# Mutating an antibody Fv against a DUF4176 protein

The target was a DUF4176 domain-containing protein from Eubacteriales: MRKYLPIGTVVLLKNGDKPIMIFGKNQICVKNNEIFDYVACLFPEGNISSDFNIFFNEDDIEKIIFRGLET

The starting Fv, numbered sequentially along each chain, was: VH: EVQLQQSGPELVKPGASVKMSCKASGYTFTDYYMNWVKQSHGKSLEWIGRIDPDDGETFYNQKFKGKATLTVDKSSRTAHMELRSLTSADSALYFCVRTGKLLPFATIYWGQGTTVTVSS VL: DILLTQSPAILSVSPGERVSFSCRASQSVGQLLHWYQQRTNGSPRLVIKYAYMLASGIPSRFSGSGSGTDFTLSINSVESEDIADYYCQQVLSKAWTFGGGTKLEIK

Modelled complex:
Amino acid sequence: MRKYLPIGTVVLLKNGDKPIMIFGKNQICVKNNEIFDYVACLFPEGNISSDFNIFFNEDDIEKIIFRGLET
Amino acid sequence: EVQLQQSGPELVKPGASVKMSCKASGYTFTDYYMNWVKQSHGKSLEWIGRIDPDDGETFYNQKFKGKATLTVDKSSRTAHMELRSLTSADSALYFCVRTGKLLPFATIYWGQGTTVTVSS
Amino acid sequence: DILLTQSPAILSVSPGERVSFSCRASQSVGQLLHWYQQRTNGSPRLVIKYAYMLASGIPSRFSGSGSGTDFTLSINSVESEDIADYYCQQVLSKAWTFGGGTKLEIK
């Protein structure tokens, strides 16, 4: 069983310098119908527009800034 | 070490076209967007558009549609911009600007600029 | 388009003084605003990213603040090497826009 990072986790991506916050897991990107581990919005701005929803995989993460609440 | 080496100055006549280049090194060319920015003599900066070097997909500022054409040559890791139907308003400094694809406003790197002078 | 208005057009200060640059956006851009320094004959150089983050290699006398529509770039103690034009850039929209610039002079 695959374990994902919790919702609310804030990360930096490889080659990125802007924090993003995970708000979805195991997401289908509508554009290319590809499955990604995560979808995130900009931090601290939040989900201001679907144009700034970032779809990415575990291997794209450089650093975890804040780990969300574990249940 | 990321480098964006732009082609040299261009002196051209009104009505002509010019094509300038931006050669990338120090990173995987197809992993990043290439943007272009115009700086007019009054110092104002304007975004022209961007190209995805992997598939050649472009996105233009509406103001520059029909004026600018963005292309890439993957084998030489070179981005090109062609400006057509030149007028004195096109006299400016033109920069290529690399950005990330996942975050199109991140990991910004500017070239040194190419001067275009349209002689009257 | 998101309009960025920079004021004043020219700042004239003595060495060692504190100076502040203003950028106002026509609509909220959150913190998606960058500041650039451009010396004569140079390329734009990123000094502050995302409104407040000091860019790599930039002296700590530079700082940024603001969110939404009103943004400030500050130099705590101006040095002669800081003579340049300063621009703000919003990166909220795919079509970036820039302010008209503020020229820093030493009197």
């Amino acid at each position: 069983m695959r374990k994902y990072l919790p919702i609310g986790t804030v990360v930096l991506l490889k080659n990125g310098d802007k924090p993003i916050m995970i708000f979805g897991k195991n997401q289908i990107c509508v554009k290319n119908n590809e499955i990604f581990d995560y979808v995130a919005c900009l931090f601290p701005e939040g989900n201001i527009s679907s144009d700034f929803n970032i779809f990415f995989n575990e291997d794209d993460i450089e650093k975890i800034i804040f780990r969300g609440l574990e249940t | 070490e990321v480098q964006l080496q732009q082609s040299g100055p261009e002196l051209v006549k009104p009505g002509a076209s010019v094509k300038m280049s931006c050669k990338a090194s120090g990173y995987t060319f197809t992993d990043y967007y290439m943007n272009w920015v115009k700086q007019s003599h009054g110092k104002s900066l304007e975004w022209i558009g961007r190209i995805d070097p992997d598939d050649g997909e472009t996105f233009y500022n509406q103001k520059f549609k029909g004026k600018a054409t963005l292309t890439v040559d993957k084998s030489s890791r070179t981005a090109h911009m062609e400006l057509r139907s030149l007028t004195s308003a096109d006299s400016a400094l033109y920069f290529c600007v690399r950005t990330g694809k996942l975050l199109p406003f991140a990991t910004i790197y500017w070239g040194q600029g190419t001067t275009v002078t349209v002689s009257s | 388009d998101i309009l960025l208005t920079q004021s004043p057009a020219i700042l004239s200060v003595s060495p060692g003084e504190r100076v502040s640059f203003s950028c106002r956006a026509s609509q909220s851009v959150g913190q998606l605003l960058h500041w650039y320094q451009q010396r004569t004959n140079g390329s734009p150089r990123l000094v502050i990213k995302y409104a407040y983050m000091l860019a790599s290699g930039i002296p700590s006398r530079f700082s940024g603040s603001g969110s939404g529509t009103d943004f400030t770039l500050s130099i705590n103690s101006v040095e002669s090497e800081d003579i340049a034009d300063y621009y703000c850039q919003q990166v909220l929209s795919k079509a970036w826009t820039f302010g008209g610039g503020t020229k820093l002079e030493i009197k």

All structures and binding effects described here are computed predictions, not measurements.

## The light-chain loops and the tip of CDR-H3

The first mutant combined light Q31M and Y50E, and its predicted binding was weaker. In the starting design, light Q31 in CDR-L1 made a backbone hydrogen bond with target E45, while light Y50 in CDR-L2 hydrogen-bonded to target D17 and lay against D17 and K18. The mutant could not be placed reliably, but a glutamate beside D17 would plausibly be repelled.

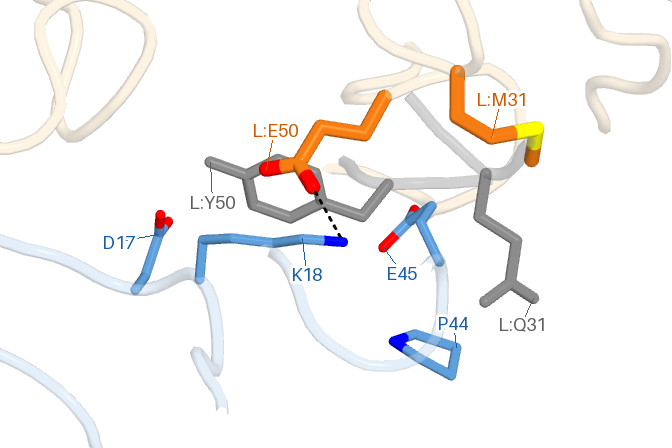
Light Y50E and Q31M near target D17, K18, P44 and E45, with old side chains gray, new ones orange and target residues blue. In every panel, a dashed line is a polar contact in that particular model; some don't hold up in repeat predictions, and the text doesn't count them.

With heavy L102I and light Q31S, predicted affinity increased. The Fv shifted, and heavy I102 in CDR-H3 settled against target L13 and D60, where leucine had only grazed L13 and I54. The short light S31 both hydrogen-bonded to and rested against target E45, and heavy T107 reached target G16 and D17. Either mutation could have been responsible, and the pair became the parent sequence.

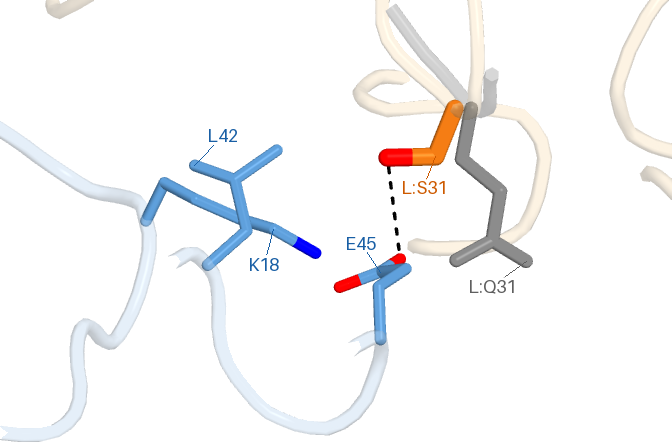
Light Q31S by target K18, L42 and E45, with the old binder laid onto the new pose.

Heavy K101Q with light Y50D and Y52I came out far behind in the prediction. Heavy K101 had made no lasting contact, and light Y52 only brushed target K18, P44 and E45. No dependable pose emerged, though replacing the light Y50 ring with an acid next to target D17 was again the natural suspect.

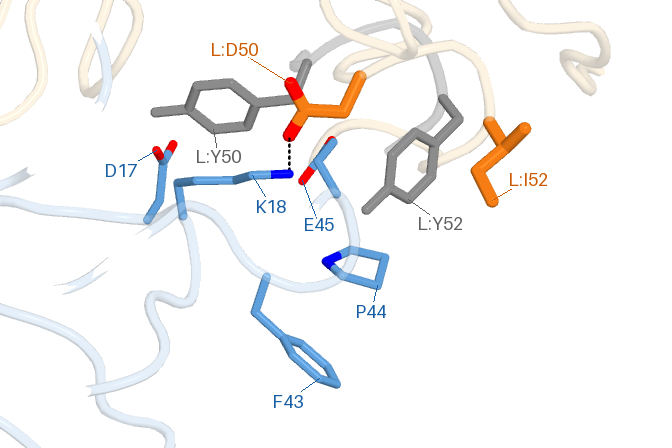
Light Y50D and Y52I near target D17, K18, F43, P44 and E45.

Predicted affinity decreased for heavy I102V plus L103D, and the binding mode was uncertain. Heavy I102 had covered target L13 and D60, and heavy L103 target L13 and I54. Shortening one side chain and putting a charge on the other probably suited this greasy patch poorly.

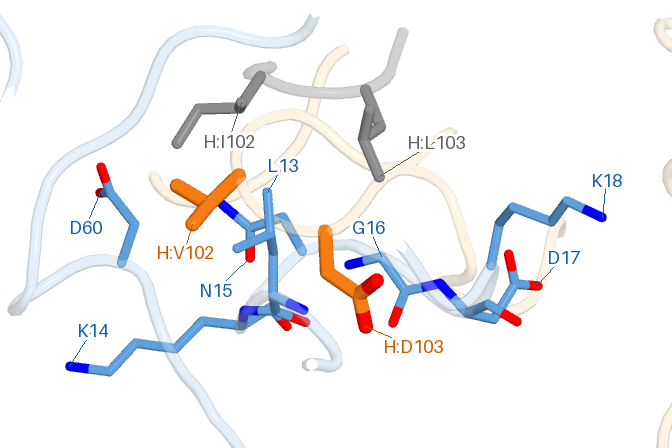
Heavy I102V and L103D near target L13, D17, K18 and D60, with the mutant laid onto the earlier pose.

Heavy I102L, A106D and I108L together left predicted binding about the same, so the parent sequence stayed. Heavy L102 lay on target I54 instead of L13 and D60, and position 108 remained out of contact. Where alanine had skimmed target G16 and D17, heavy D106 hydrogen-bonded to the backbone of D17 and K18. That gain may have been cancelled by like charges meeting, and by D17 losing heavy T107 and its hydrogen bond to light Y50.

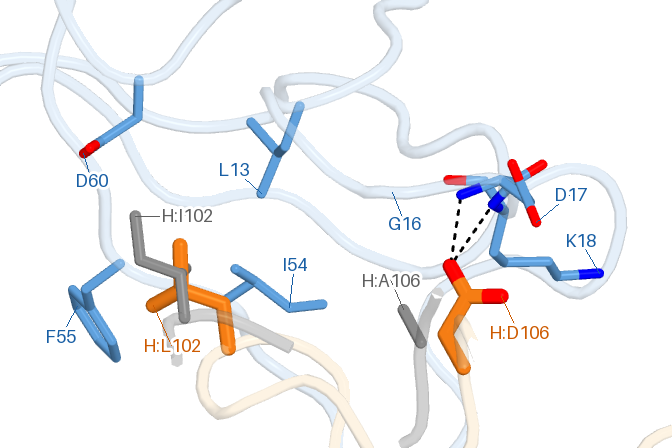
Heavy I102L and A106D near target L13, D17, K18, I54 and D60.

The light S31G and Y50I mutant was expected to be a much weaker binder. It removed the serine that bonded to target E45 and the ring that covered target D17 and K18. With no trustworthy pose, the two losses could not be weighed.

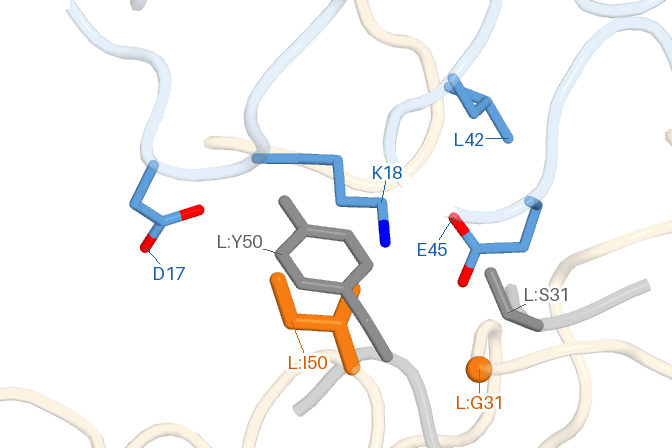
Light Y50I and S31G near target D17, K18, L42 and E45.

Heavy Y32G and L103I with light Y50H came out behind in the prediction. Glycine removed a CDR-H1 tyrosine that had hydrogen-bonded to and leaned on target N15. The other mutations reshaped the side chain on target L13 and I54 and put a smaller, more polar ring by D17 and K18. The pose was unresolved, leaving the cause open.

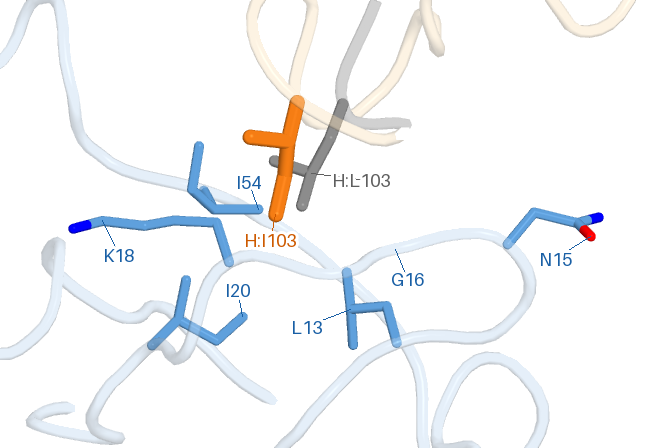
Heavy L103I near target L13, N15, K18 and I54.

For heavy L103P with light G30Y and Y50F, predicted binding was stronger. In a shifted pose, heavy P103 met target F52 instead of L13 and I54, and light Y30 lay against target I48, which glycine had hardly reached. Light F50 still covered target D17 and K18 without the hydrogen bond, suggesting that the hydroxyl was dispensable.

Heavy I102 moved from target L13 to I54, heavy P104 gained K18 and L42, and heavy T107 left G16 and D17. A stiffer loop and added nonpolar contact may both have helped. All three mutations were carried forward.

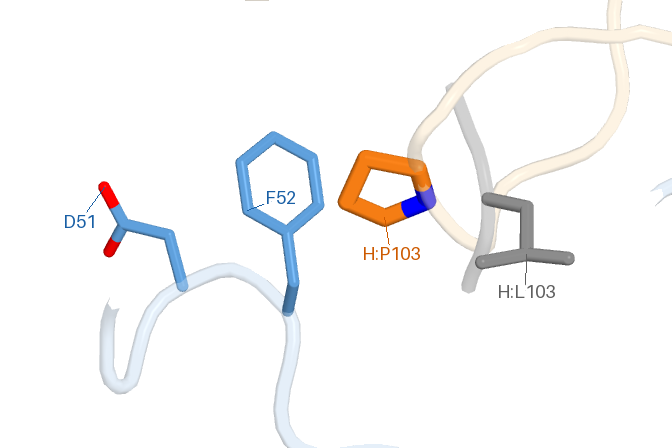
Heavy L103P by target D51 and F52, with the old binder laid onto the new pose.

## CDR-H3 and its light-chain neighbors

Predicted affinity decreased with heavy P103L and A106I plus light S31G. The restored leucine traded target F52 for I54, and heavy I106 only skirted target D17, where alanine had sat snugly. Light position 31 stayed marginal to target E45. As the pose moved, light M53 gained target K18, but heavy I102 lost I54 and heavy P104 lost K18 and L42, consistent with P103 having organized the loop.

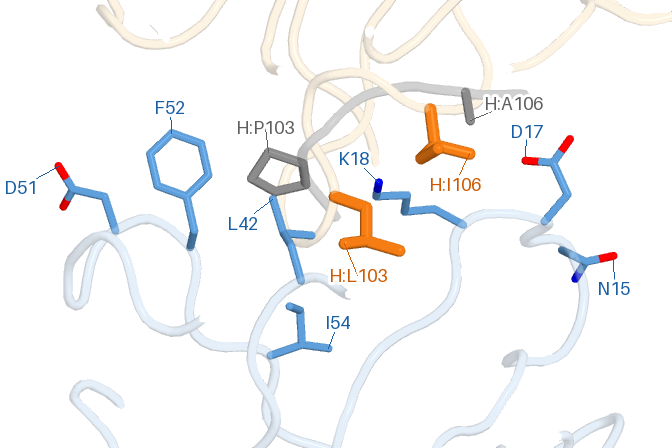
Heavy P103L and A106I near target D17, K18, L42, F52 and I54.

Light S31N alone was expected to be a much weaker binder. Serine had been only lightly in touch with target E45, whereas asparagine hydrogen-bonded to the backbone of target N53. The Fv shifted and heavy P104 came off target K18, so the new bond apparently came at the cost of a better overall fit.

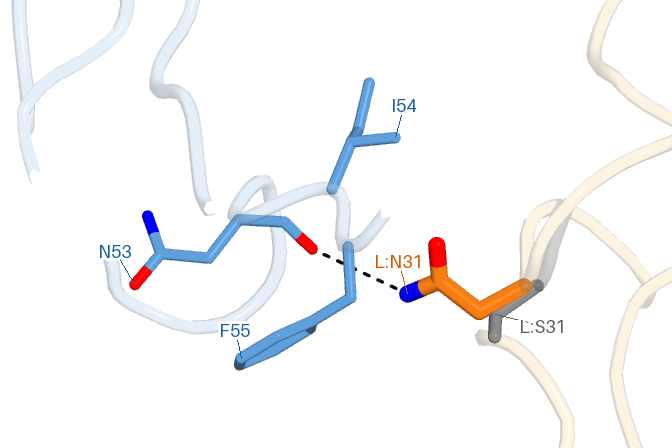
Light S31N by target N53, I54 and F55, with the old binder laid onto the new pose.

Heavy T107M came out ahead in the prediction and joined the parent sequence. Neither threonine nor methionine held a steady target contact here. Elsewhere, heavy I102 gained target N15, heavy P103 gained I54 and light M53 gained P19. The effect was presumably indirect, perhaps through the seating of CDR-H3.

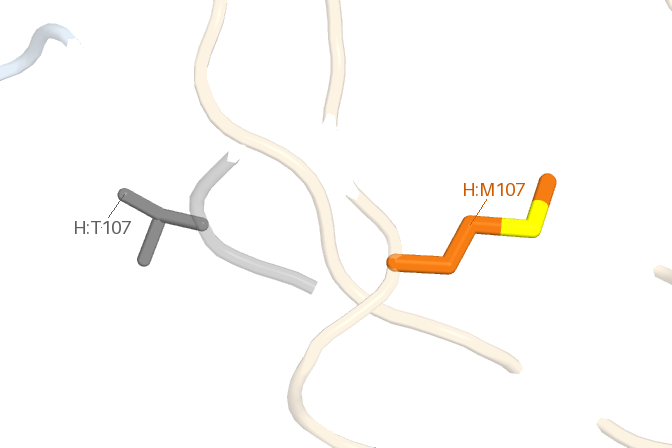
Heavy T107M, with the old binder laid onto the new pose and no target residue close enough to draw.

With heavy P103I and light S31Q, predicted binding was far weaker. Isoleucine kept target F52 but not I54, and glutamine merely brushed target P44 and E45. Heavy Y32 gained target N15, while heavy I102 lost it and heavy P104 lost F52. Giving up the proline may have loosened the loop, although the larger light residue could also have contributed.

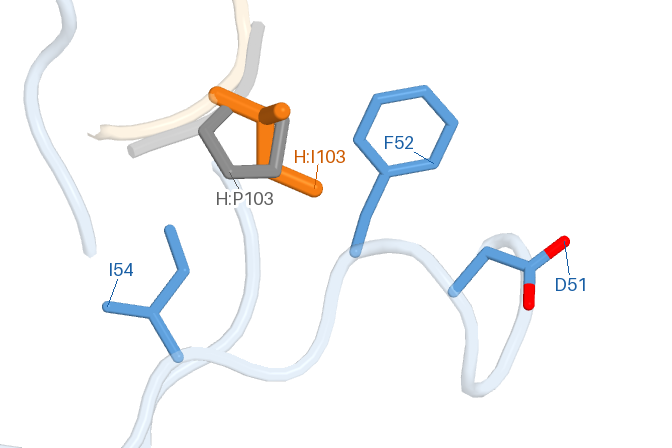
Heavy P103I near target D51, F52 and I54.

## The surface around target K18 and F52

The light L32V, F50T and Y52N mutant was expected to be a weaker binder. Light L32 had spanned target K18, L42 and F52, but valine reached only F52. Light T50 hydrogen-bonded to target K18 yet left D17, and light N52 lost a faint contact with target P44. Heavy Y32 and P103 gained contacts while heavy I102, P104 and A106 lost some. The smaller side chains probably left this surface underfilled.

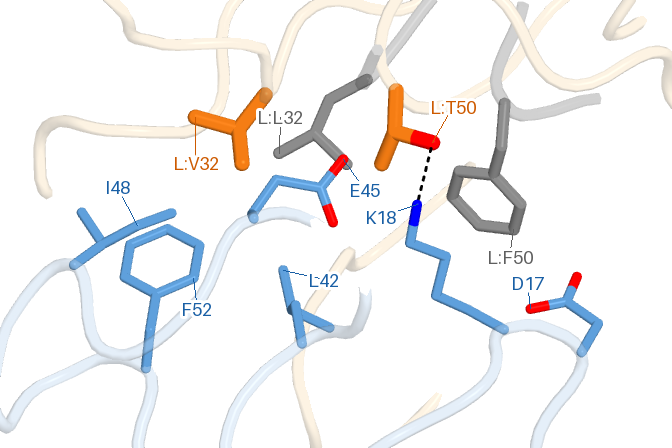
Light L32V and F50T near target D17, K18, L42 and F52.

Heavy P104M with light K94H lowered predicted affinity. Proline had nestled among target K18, L42 and F52, whereas methionine only grazed D17. Heavy I102, P103 and A106 lost contacts too. Light position 94 in CDR-L3 stayed at the fringe of target D51, making the proline's removal the likelier cause.

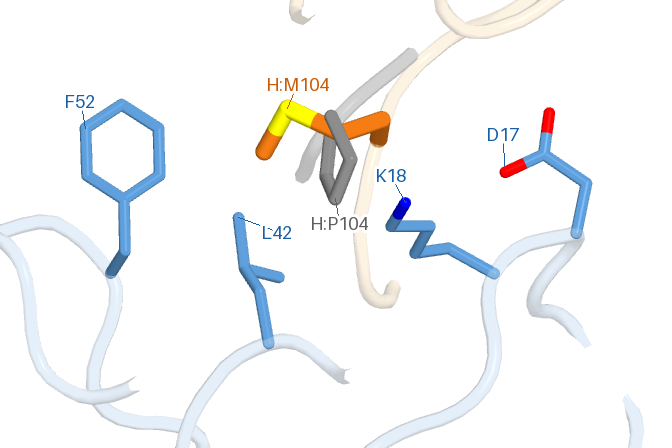
Heavy P104M near target D17, K18, L42 and F52.

Heavy G100S and light L92F made predicted binding stronger. Serine added a hydrogen bond to the backbone of target N15 where glycine had offered no stable contact, and heavy Y32 came against N15 as well. Light F92 kept leucine's contact with target F52 and extended to I48, as suits a larger ring on a hydrophobic patch. Both were kept, their separate shares unknown.

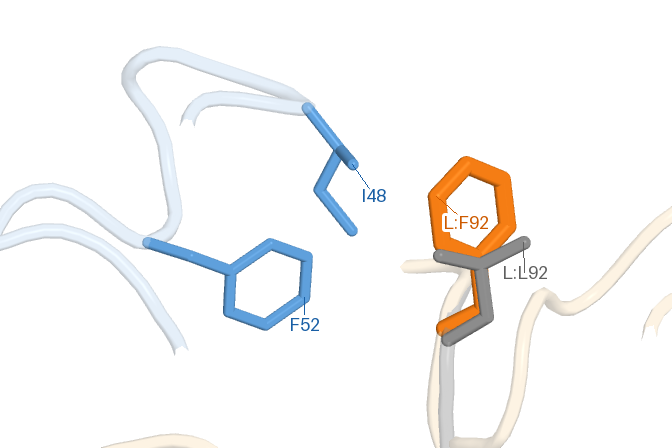
Light L92F beside target I48 and F52.

Heavy P104V by itself came out far behind in the prediction. Valine retained target L42 and F52 but lost K18, while light L32 also lost K18 and heavy A106 left D17. Since methionine had fared poorly here too, proline's compact ring and fixed backbone seemed to matter more than hydrophobicity alone.

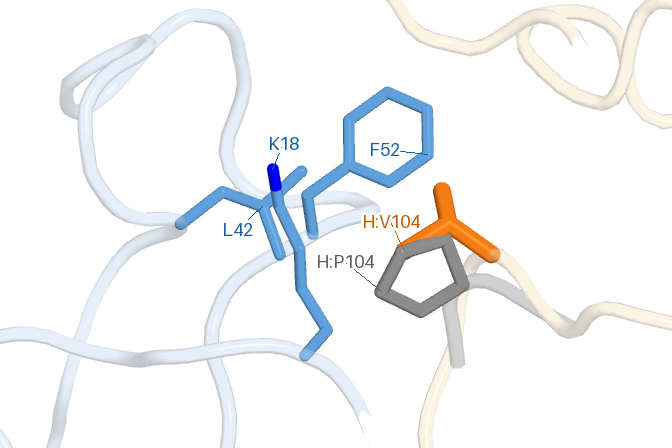
Heavy P104V near target K18, L42 and F52.

Predicted binding was weaker for heavy S100I plus P103N. Isoleucine touched target N15 but could not keep serine's hydrogen bond. Asparagine held target F52 and bonded to the D51 backbone, yet gave up I54. Heavy Y32 lost target N15, and heavy I102 lost L13 and N15, suggesting that this side of the interface had loosened.

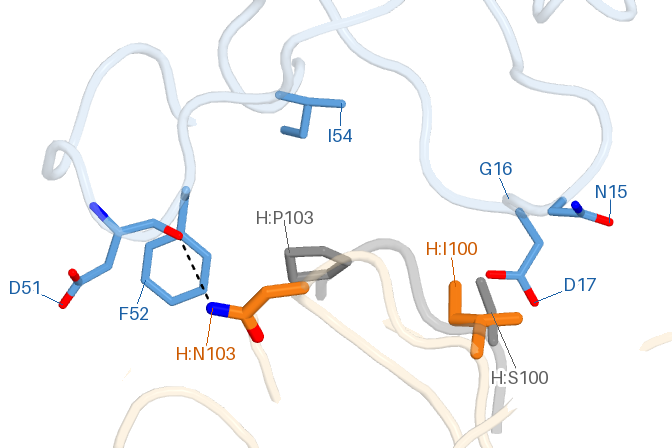
Heavy P103N and S100I near target N15, D51, F52 and I54.

Light F92Y left predicted affinity essentially unchanged and was not carried forward. Both rings lay against target I48 and F52, and the hydroxyl found no evident partner.

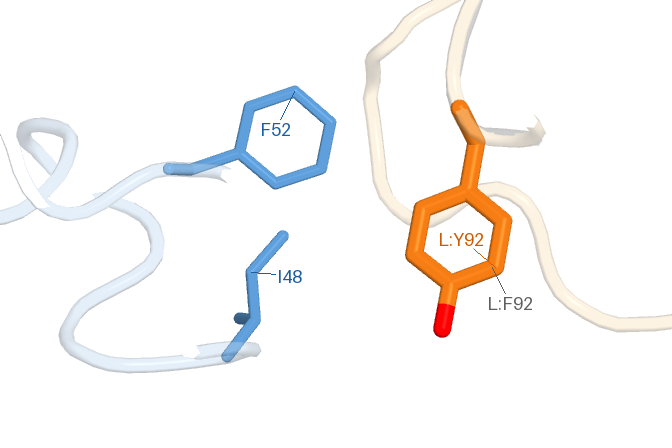
Light F92Y beside target I48 and F52.

## What the target wants from a binder

The best design carried heavy G100S, L102I, L103P and T107M with light G30Y, Q31S, Y50F and L92F. It was expected to be a much stronger binder than the starting Fv, with moderate confidence in the modeled interface.

Its sequence was: VH: EVQLQQSGPELVKPGASVKMSCKASGYTFTDYYMNWVKQSHGKSLEWIGRIDPDDGETFYNQKFKGKATLTVDKSSRTAHMELRSLTSADSALYFCVRTSKIPPFAMIYWGQGTTVTVSS VL: DILLTQSPAILSVSPGERVSFSCRASQSVYSLLHWYQQRTNGSPRLVIKFAYMLASGIPSRFSGSGSGTDFTLSINSVESEDIADYYCQQVFSKAWTFGGGTKLEIK

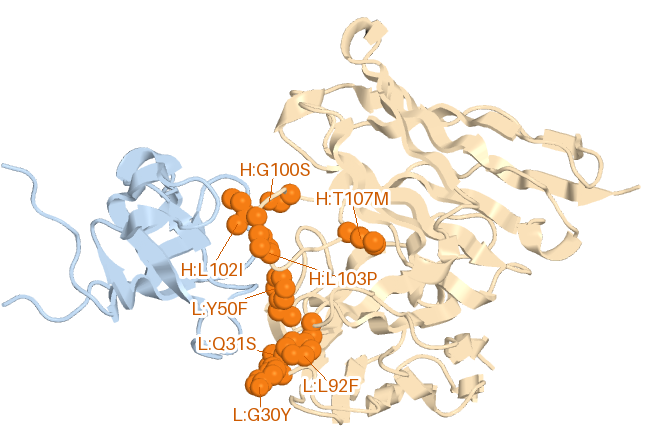
The final complex, with the target pale blue, the binder pale orange and side chains differing from the start as orange spheres.

The predictions favored close nonpolar cover of target L13, L42, I48, F52 and I54. Heavy I102, P103 and P104 supplied much of it, with light L32 alongside and aromatic rings at light 30 and 92, where phenylalanine and tyrosine served equally. Heavy P104 had the clearest support from a single mutation, and heavy M107 helped without a direct contact.

Along target N15 to P19, the favored design used heavy Y32 and S100 to hydrogen-bond to N15, and light framework K49 to bond to the D17 backbone. Heavy A106 rested on D17, a six-membered aromatic ring at light 50 covered D17 and K18, and light M53 met P19.

The predictions argued against replacing either CDR-H3 proline or putting asparagine in place of light S31. Less certainly, because these came in combinations, they disfavored acidic or nonaromatic residues at light 50, a shorter light 32 and a charge at heavy 103. New hydrogen bonds did not pay when the surrounding fit was lost.